Researcher: Which surface of the target, a PapB/FocB family fimbrial expression transcriptional regulator from Enterobacteriaceae, does this antibody Fv cover?

The target sequence is MSSLLNGGKMFLHLRPGEVSDEMFYSLIDLSSIRSEKVVNALRDHFVESKRRVDVCSKYNVNPGYLSIKIKELQGINSKAINYYQHYNQKMGVTKIS

The starting design is VH: QVQLQESGPGLVAPSQSLSITCTVSGFSLSYYSVNWVRQPPGKGLEWLGMILPLGITEYNSALKSRLSISKDNSKSQVFLKMNSLHTDDTARYYCARGRIRRMDYWGQGTTLTVSS VL: DIVLTQSPASLSASVGETVTITCRASGNVDNFLAWYQQKQGKSPQLLVYSASNLADGVPSRFSGSGSGTQYSLKINSLQPEDFGSYYCQHDSTYPITFGGGTKLEIK

Structure prediction before any mutation:
């Protein structure tokens, strides 16, 4: 379970409608997701704040499968936040580019 | 219409640096990654690296110390820089649009010859 | 790094024949495998992704199959426009790697 349930670290949890396109598509490329219809369903959910039942119907995606992929993206996001915090603390280097 | 076009120097001397620009149109660098792939004459494809929409990069393990990929979203351009060139770097260099780690649209490629 | 080994390295076949190209991975790629076609003098084009899904516009005479470490691309009823080189590519982990290629020549 995410640390959100254990301490209210809101940034460790992706919220519907609060994910930018750049963040979303980067998470997708770091994931095991390879189906465009699943990507489109997840985008509508995380970027456009559409409900899970609605995106599953619209894109003909199995709800259980979607739930598994949502958890995968949450896990990637949590690891990326932990790495970013560690990098900034240990290296003290502003990313160039 | 999705297009990618590479532009580079053509001929470079050994030990010098390579700089190739990939100019894209028909899609946004905020939604797609860009991959760099090279092909030596008569040989196969070699993945060099990629840049994600957020600007995070991944590189070929063997070439990582010599490679740098960057981009400018406002100019729709992706840049490949490679240092310490040698004759084995002679190849055709492609940029390719990526999403879900597959490369669906490719540029025509630009040839780099490394020769004294 | 995962190494992809294609066989055969080259193949000659006649129009109308069925050919199969194989790709063997040094570790499990869990169906995260793509196939590309490269005609002489042209850029590569995506044929198959996720082991078995045809990319848009690819004729149904192409099919991909396999799992784990063993994958195949099959071309039924070979056409003159099918000659060229074929590459497998995995996307299961970084770095992304390509197979060594298979050159298909039409007799």
């Amino acid at each position: 379970m995410s640390s959100l349930l254990n301490g209210g670290k809101m940034f460790l949890h992706l919220r519907p409608g609060e994910v930018s396109d750049e963040m979303f598509y980067s998470l997708i490329d770091l994931s095991s997701i390879r189906s465009e219809k699943v990507v489109n369903a997840l985008r509508d959910h995380f970027v456009e704040s559409k409900r899970r039942v609605d995106v599953c119907s619209k894109y003909n995606v199995n709800p259980g499968y979607l739930s598994i992929k949502i958890k995968e993206l949450q896990g990637i996001n949590s690891k990326a936040i932990n790495y970013y915090q560690h990098y900034n603390q240990k290296m003290g280097v502003t990313k160039i580019s | 219409q999705v297009q990618l076009q590479e532009s580079g120097p053509g001929l470079v001397a050994p030990s010098q640096s390579l700089s190739i620009t990939c100019t894209v149109s028909g899609f946004s660098l905020s939604y797609y990654s860009v991959n760099w792939v090279r092909q030596p004459p008569g040989k196969g494809l070699e993945w060099l690296g990629m840049i994600l929409p957020l600007g995070i990069t991944e590189y070929n393990s063997a070439l990582k110390s010599r490679l740098s990929i960057s981009k400018d979203n406002s100019k729709s351009q992706v840049f490949l820089k490679m240092n310490s060139l040698h004759t084995d770097d002679t190849a055709r260099y492609y940029c390719a649009r990526g999403r879900i780690r597959r490369m669906d649209y490719w540029g025509q490629g630009t040839t780099l010859t490394v020769s004294s | 790094d995962i190494v992809l080994t294609q066989s055969p390295a080259s193949l000659s076949a006649s129009v109308g024949e069925t050919v199969t190209i194989t790709c063997r991975a040094s570790g499990n790629v869990d169906n995260f495998l793509a196939w590309y076609q490269q005609k002489q003098g042209k850029s590569p084009q995506l044929l198959v992704y996720s082991a078995s899904n045809l990319a848009d516009g690819v004729p149904s005479r192409f099919s991909g199959s396999g799992s784990g470490t063993q994958y195949s691309l099959k071309i039924n009823s070979l056409q003159p426009e099918d000659f060229g080189s074929y590459y497998c590519q995995h996307d299961s982990t970084y770095p992304i790697t390509f197979g060594g290629g298979t050159k298909l020549e039409i007799k």

Modeller: Two helical stretches and the loop between them, roughly Asp21 to Arg43. Numbering is sequential along each chain, and antibody residues are marked VH or VL. Every structure and binding outcome here is computed, not measured.

Researcher: The first round puts serine in place of VL Tyr94, which grazes target Asp29 and Leu30. What happens?

Modeller: It ranks lower than the starting design, with no reliable pose. The ring may matter more than its faint contacts suggest.

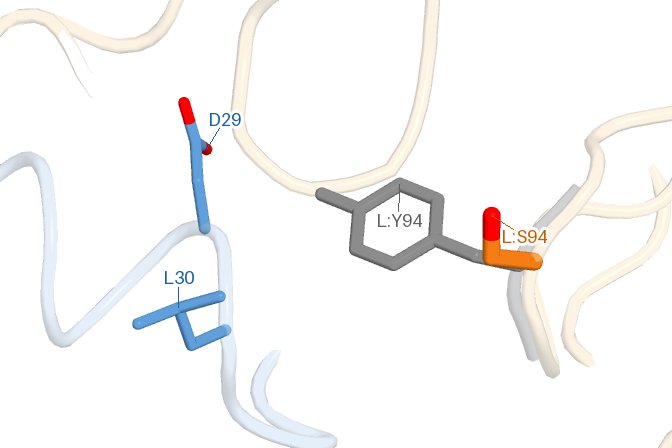
Serine in place of VL Tyr94, overlaid on the earlier pose, with the old side chain gray, the new orange, and target Asp29 and Leu30 blue. Each close-up shows one of several predicted models, with close polar atoms joined by dashes; the discussion ignores those that don't recur across predictions.

Researcher: What about aspartate in place of both VH Gly55 and VL Tyr94, with serine in place of VH Arg99?

Modeller: VH Gly55 has no steady contact, while VH Arg99 lies against Tyr25 and forms a salt bridge with Glu36. The predicted effect is negative, and the pose uncertain. Removing a positive charge and adding two negative ones may suit this acidic surface poorly.

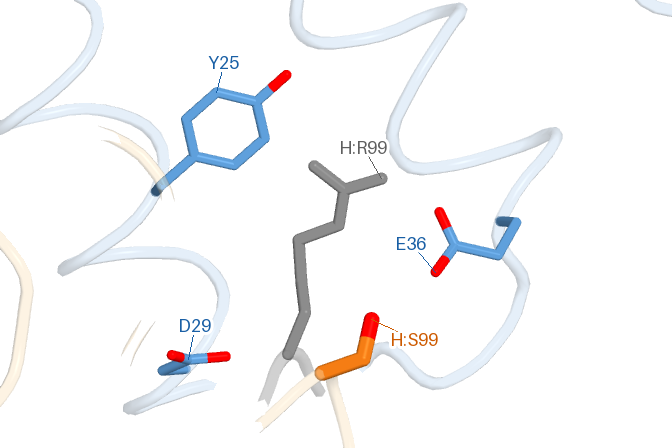
Serine in place of VH Arg99, overlaid near target Tyr25, Asp29 and Glu36.

Researcher: And threonine in place of VH Ser30, tyrosine in place of VH Leu52 and phenylalanine in place of VH Ile56?

Modeller: VH Ser30 hydrogen-bonds to Glu22, VH Leu52 rests on Ser26, Asp29 and Leu30, and VH Ile56 has no regular partner. The variant is inferior by the score and has no dependable placement. All three side chains grow, so crowding is possible.

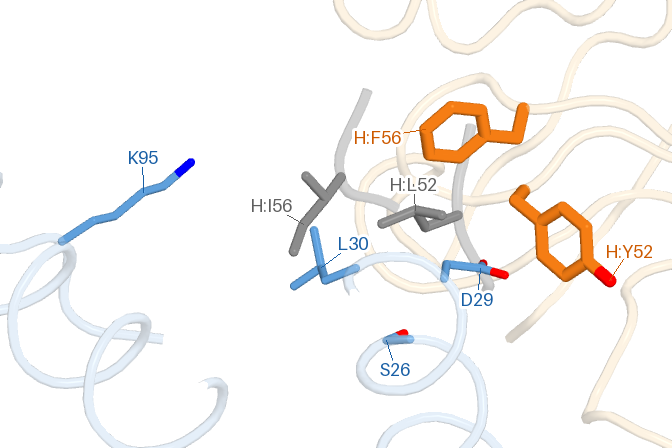
Tyrosine in place of VH Leu52 and phenylalanine in place of VH Ile56, with target Ser26, Asp29, Leu30 and Lys95.

Researcher: Tyrosine in place of VH Leu54, aspartate in place of VH Ile100 and histidine in place of VH Arg101?

Modeller: VH Leu54 covers Glu22 and Met23. VH Ile100 nestles against Arg34, Glu36 and Val39, and VH Arg101 hydrogen-bonds to the backbone of Asp29 and Leu30. The variant is less likely to bind, by the model, and its pose is unresolved. A carboxylate beside Glu36 is one suspect among the three.

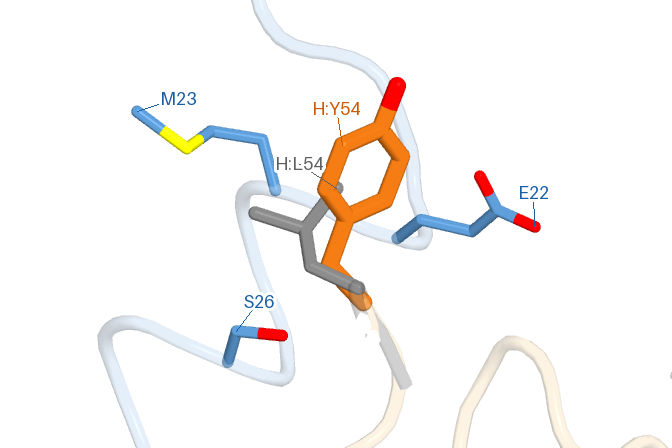
Tyrosine in place of VH Leu54, overlaid near target Glu22, Met23 and Ser26.

Researcher: Valine in place of VH Ile100, alone?

Modeller: Besides its packing, that residue makes a backbone hydrogen bond to Asp29. Valine ranks lower, without a trustworthy pose. It is just one carbon shorter, so isoleucine's reach may be needed to fill the space.

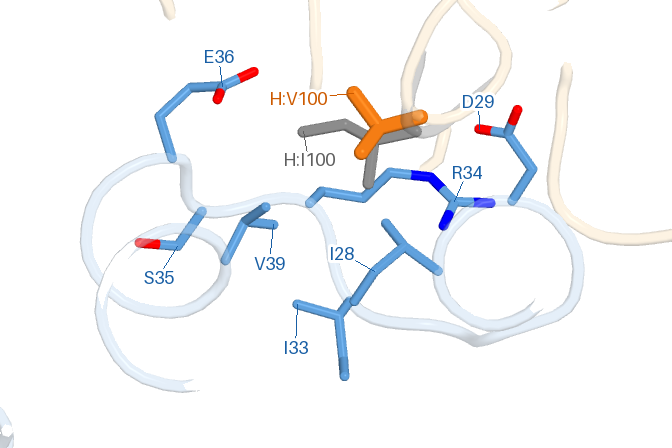
Valine in place of VH Ile100, with target residues including Arg34, Glu36 and Val39.

Researcher: Leucine in place of VH Pro53, tyrosine in place of VH Ile100 and valine in place of VL Asp91?

Modeller: VH Pro53 sits against Glu22, Tyr25 and Ser26, and VL Asp91 forms a salt bridge with Arg34. The predicted effect is negative, and no clear arrangement emerges. Valine cannot pair with that charge, though the bulkier VH residues could also be responsible.

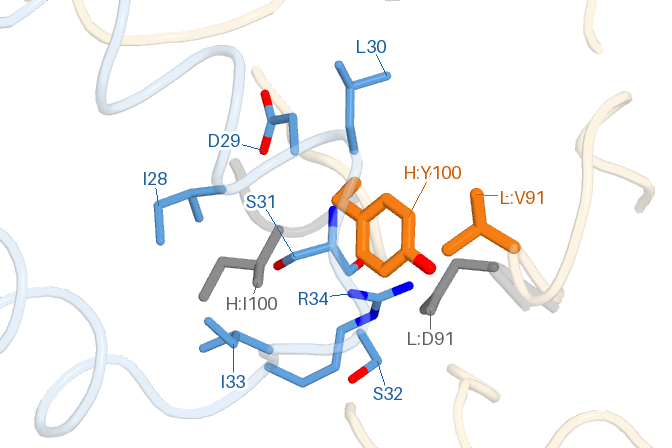
Tyrosine in place of VH Ile100 and valine in place of VL Asp91, overlaid near target Ile28 through Arg34.

Researcher: Glutamine in place of VH Pro53, by itself?

Modeller: That replaces the ring lying on the first helix. By the score it is inferior, with a doubtful pose. Proline's compact rigidity may hold the loop in a fitting shape.

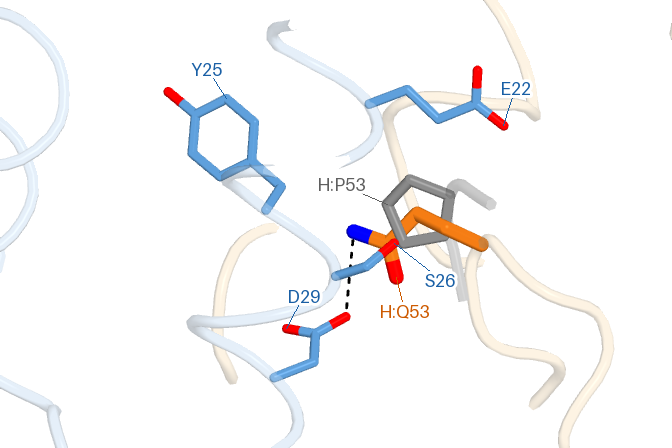
Glutamine in place of VH Pro53, with target Glu22, Tyr25, Ser26 and Asp29.

Researcher: Glutamate in place of VH Ser30, lysine in place of VH Arg102 and isoleucine in place of VL Tyr94?

Modeller: Of these, VH Arg102 hydrogen-bonds to the backbone of Arg34, and VH Ser30 to Glu22. The combination ranks lower and cannot be placed reliably. Glutamate could repel Glu22, but that change is not isolated.

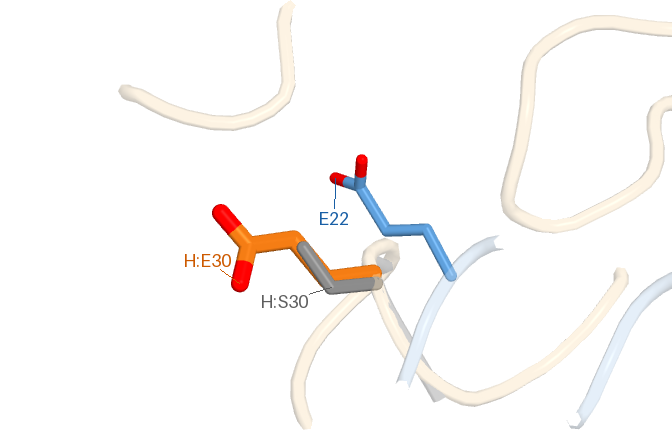
Glutamate in place of VH Ser30, overlaid near target Glu22.

Researcher: Just valine in place of VH Ile56, which has no steady contact?

Modeller: By the model, it is less likely to bind, and the pose is unsettled. The contacts do not explain why.

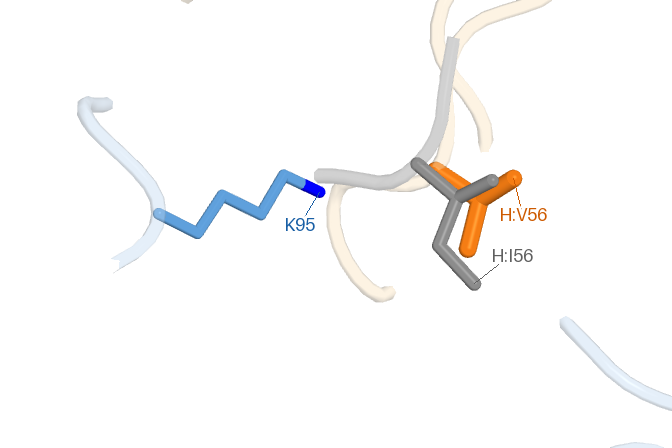
Valine in place of VH Ile56, overlaid near target Lys95.

Researcher: Proline in place of VH Leu52, asparagine in place of VH Ile56 and leucine in place of VL Tyr94?

Modeller: Of the three, only VH Leu52 packs firmly on the target. The predicted effect is negative, with no credible pose. Proline might distort the loop, though the other changes cloud the cause.

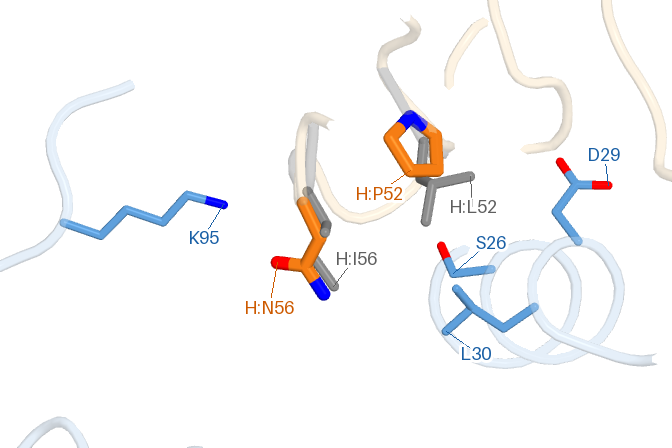
Proline in place of VH Leu52 and asparagine in place of VH Ile56, overlaid near target Ser26, Asp29, Leu30 and Lys95.

Researcher: Phenylalanine alone in place of VH Leu52, over Ser26, Asp29 and Leu30?

Modeller: It ranks lower, its placement uncertain. Since phenylalanine is also hydrophobic, leucine's size and shape probably matter.

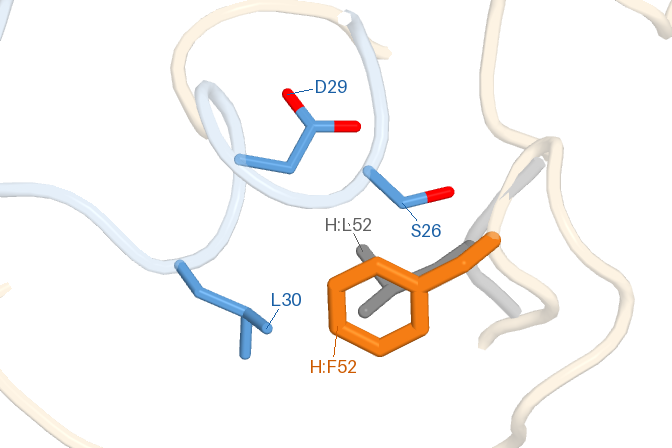
Phenylalanine in place of VH Leu52, with target Ser26, Asp29 and Leu30.

Researcher: Phenylalanine in place of VH Gly55, valine in place of VH Ile56 and serine in place of VH Arg101?

Modeller: Only VH Arg101 has steady contacts, bonding to the target backbone and leaning on Arg34 despite their like charges. This is inferior by the score, with no firm pose. Serine probably cannot reach as far, but the valine already ranks lower alone.

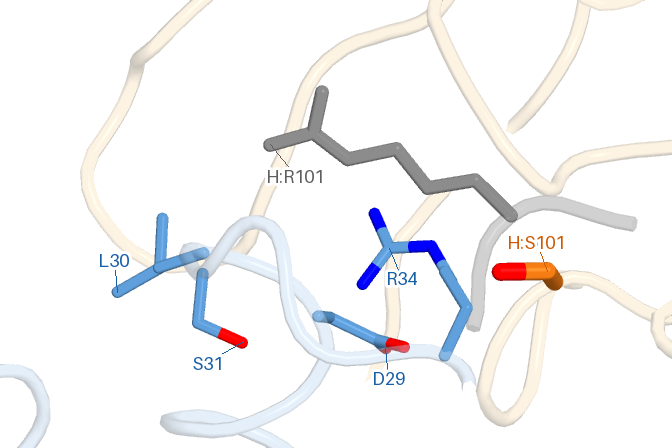
Serine in place of VH Arg101, with target Asp29, Leu30, Ser31 and Arg34.

Researcher: Arginine in place of VH Ser30, tyrosine in place of VH Leu54 and aspartate in place of VH Gly55?

Modeller: The first two both touch Glu22, and VH Leu54 also makes a backbone hydrogen bond to Ser26. The variant ranks lower and yields no convincing pose. Two larger residues may crowd the helix.

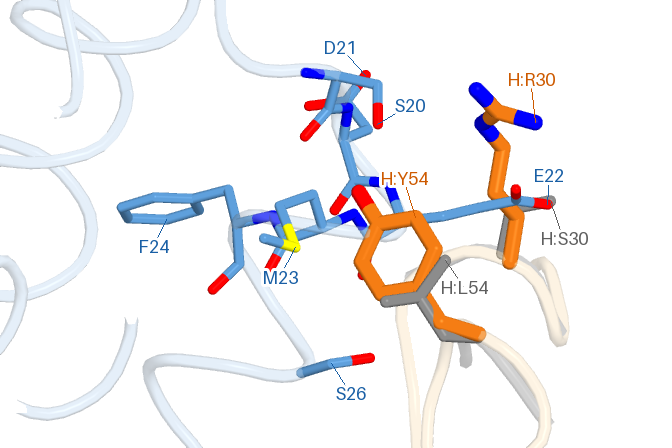
Tyrosine in place of VH Leu54 and arginine in place of VH Ser30, overlaid near target Asp21, Glu22, Met23 and Ser26.

Researcher: Arginine in place of VH Tyr31, which lies against Asp21 and Tyr25?

Modeller: That is superior by the score and becomes the running best. Arginine keeps both contacts and adds a salt bridge with Asp21. This apparently outweighs the nearby like charge of Arg43 and a lost hydrogen bond from VH Ser30 to Glu22.

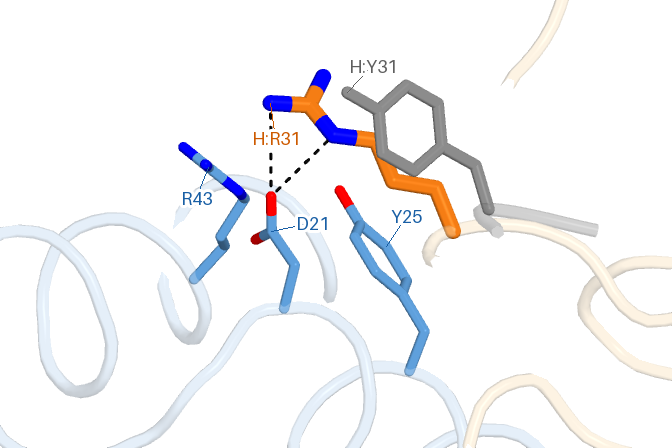
Arginine in place of VH Tyr31, with target Asp21, Tyr25 and Arg43.

Researcher: On that design, phenylalanine in place of VL Tyr94, which now only brushes Asp29?

Modeller: It is more likely to bind, by the model, and is carried forward. The ring skims Asp29 and Leu30, which hardly explains the gain. Every variant without a ring here ranks lower, so an aromatic residue may be preferred, with the hydroxyl dispensable.

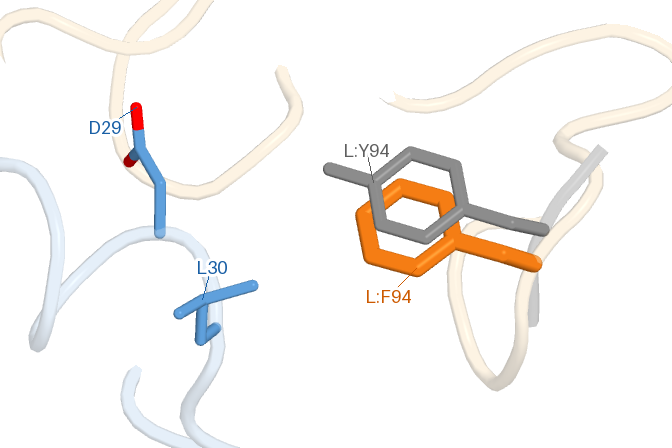
Phenylalanine in place of VL Tyr94, with target Asp29 and Leu30.

Researcher: Histidine in place of VH Ser30, tyrosine in place of VH Arg31 and arginine in place of VH Ser33?

Modeller: VH Ser30 now has a backbone-to-backbone hydrogen bond with Glu22, VH Arg31 pairs with Asp21, and VH Ser33 hydrogen-bonds to Asp29. The variant ranks far lower than the running best, with no reliable pose. It gives up the salt bridge, and the serine sites may lack room for large residues.

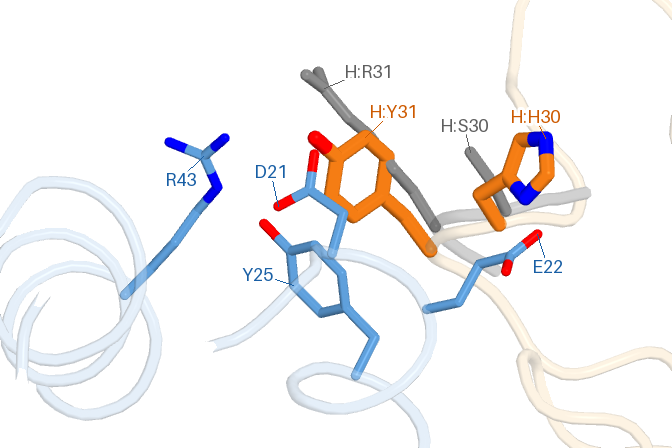
Tyrosine in place of VH Arg31 and histidine in place of VH Ser30, overlaid near target Asp21, Glu22, Tyr25 and Arg43.

Researcher: Histidine in place of VL Phe32, aspartate in place of VL Ser92 and phenylalanine in place of VL Ile96?

Modeller: VL Phe32 rests on Ser32 and Arg34 of the target, and the other two have no steady partners. The predicted effect is positive, and all three are kept. Histidine packs against Arg34 and hydrogen-bonds to it, aspartate grazes it, and the new phenylalanine makes no steady contact. VH Ile100 loses its backbone hydrogen bond to Asp29, and VH Arg101 its bond to Leu30. More polar surroundings may suit Arg34, but no single change can be credited.

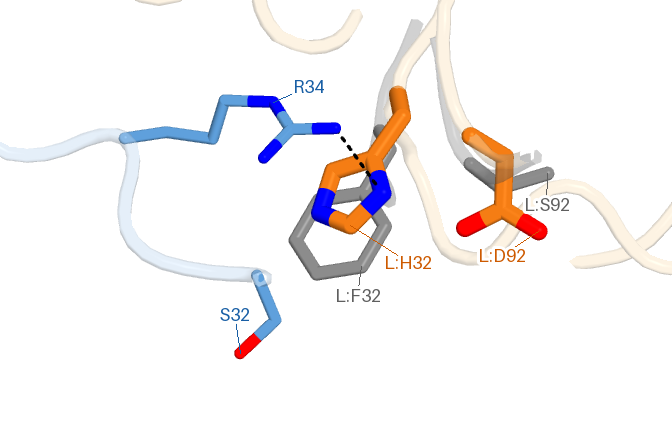
Histidine in place of VL Phe32 and aspartate in place of VL Ser92, with target Ser32 and Arg34.

Researcher: Which design is best overall?

Modeller: This one, carrying VH Arg31 and VL His32, Asp92, Phe94 and Phe96. It ranks far higher than the start, with a confidently predicted interface.

Its sequence is VH: QVQLQESGPGLVAPSQSLSITCTVSGFSLSRYSVNWVRQPPGKGLEWLGMILPLGITEYNSALKSRLSISKDNSKSQVFLKMNSLHTDDTARYYCARGRIRRMDYWGQGTTLTVSS VL: DIVLTQSPASLSASVGETVTITCRASGNVDNHLAWYQQKQGKSPQLLVYSASNLADGVPSRFSGSGSGTQYSLKINSLQPEDFGSYYCQHDDTFPFTFGGGTKLEIK

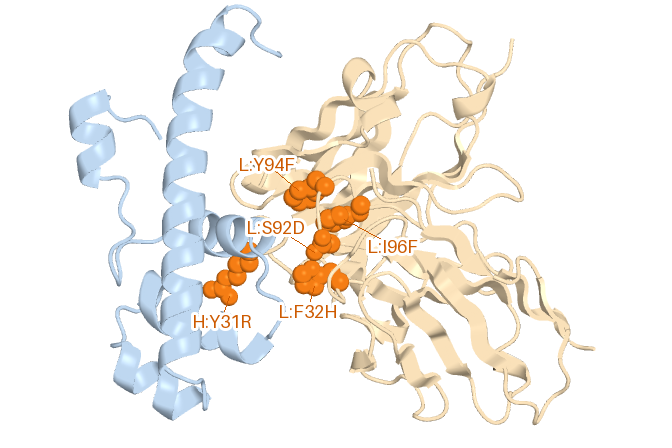
The final complex, with the target pale blue, the binder pale orange and the changed side chains as orange spheres.

Researcher: What does this target want from a binder?

Modeller: The predictions favor positive charge facing its acids: VH Arg31 at Asp21, and VH Arg99 and VH Arg102 at Glu36. Target Arg34 suits polar partners, VL Asp91 and VL His32. VH Ser33, VH Asn73 and VH Arg101 supply hydrogen bonds to Asp29, Glu22 and the backbone.

They also favor closely fitted nonpolar side chains at VH Leu52, VH Pro53, VH Leu54 and VH Ile100, and an aromatic ring at VL Phe94. They argue against enlarging VH Leu52, replacing VH Pro53, or trimming VH Ile100 or VH Ile56. Less certainly, because those changes come only in groups, they discourage bulk at VH Ser30 and VH Ser33 and new negative charges near the target's acids.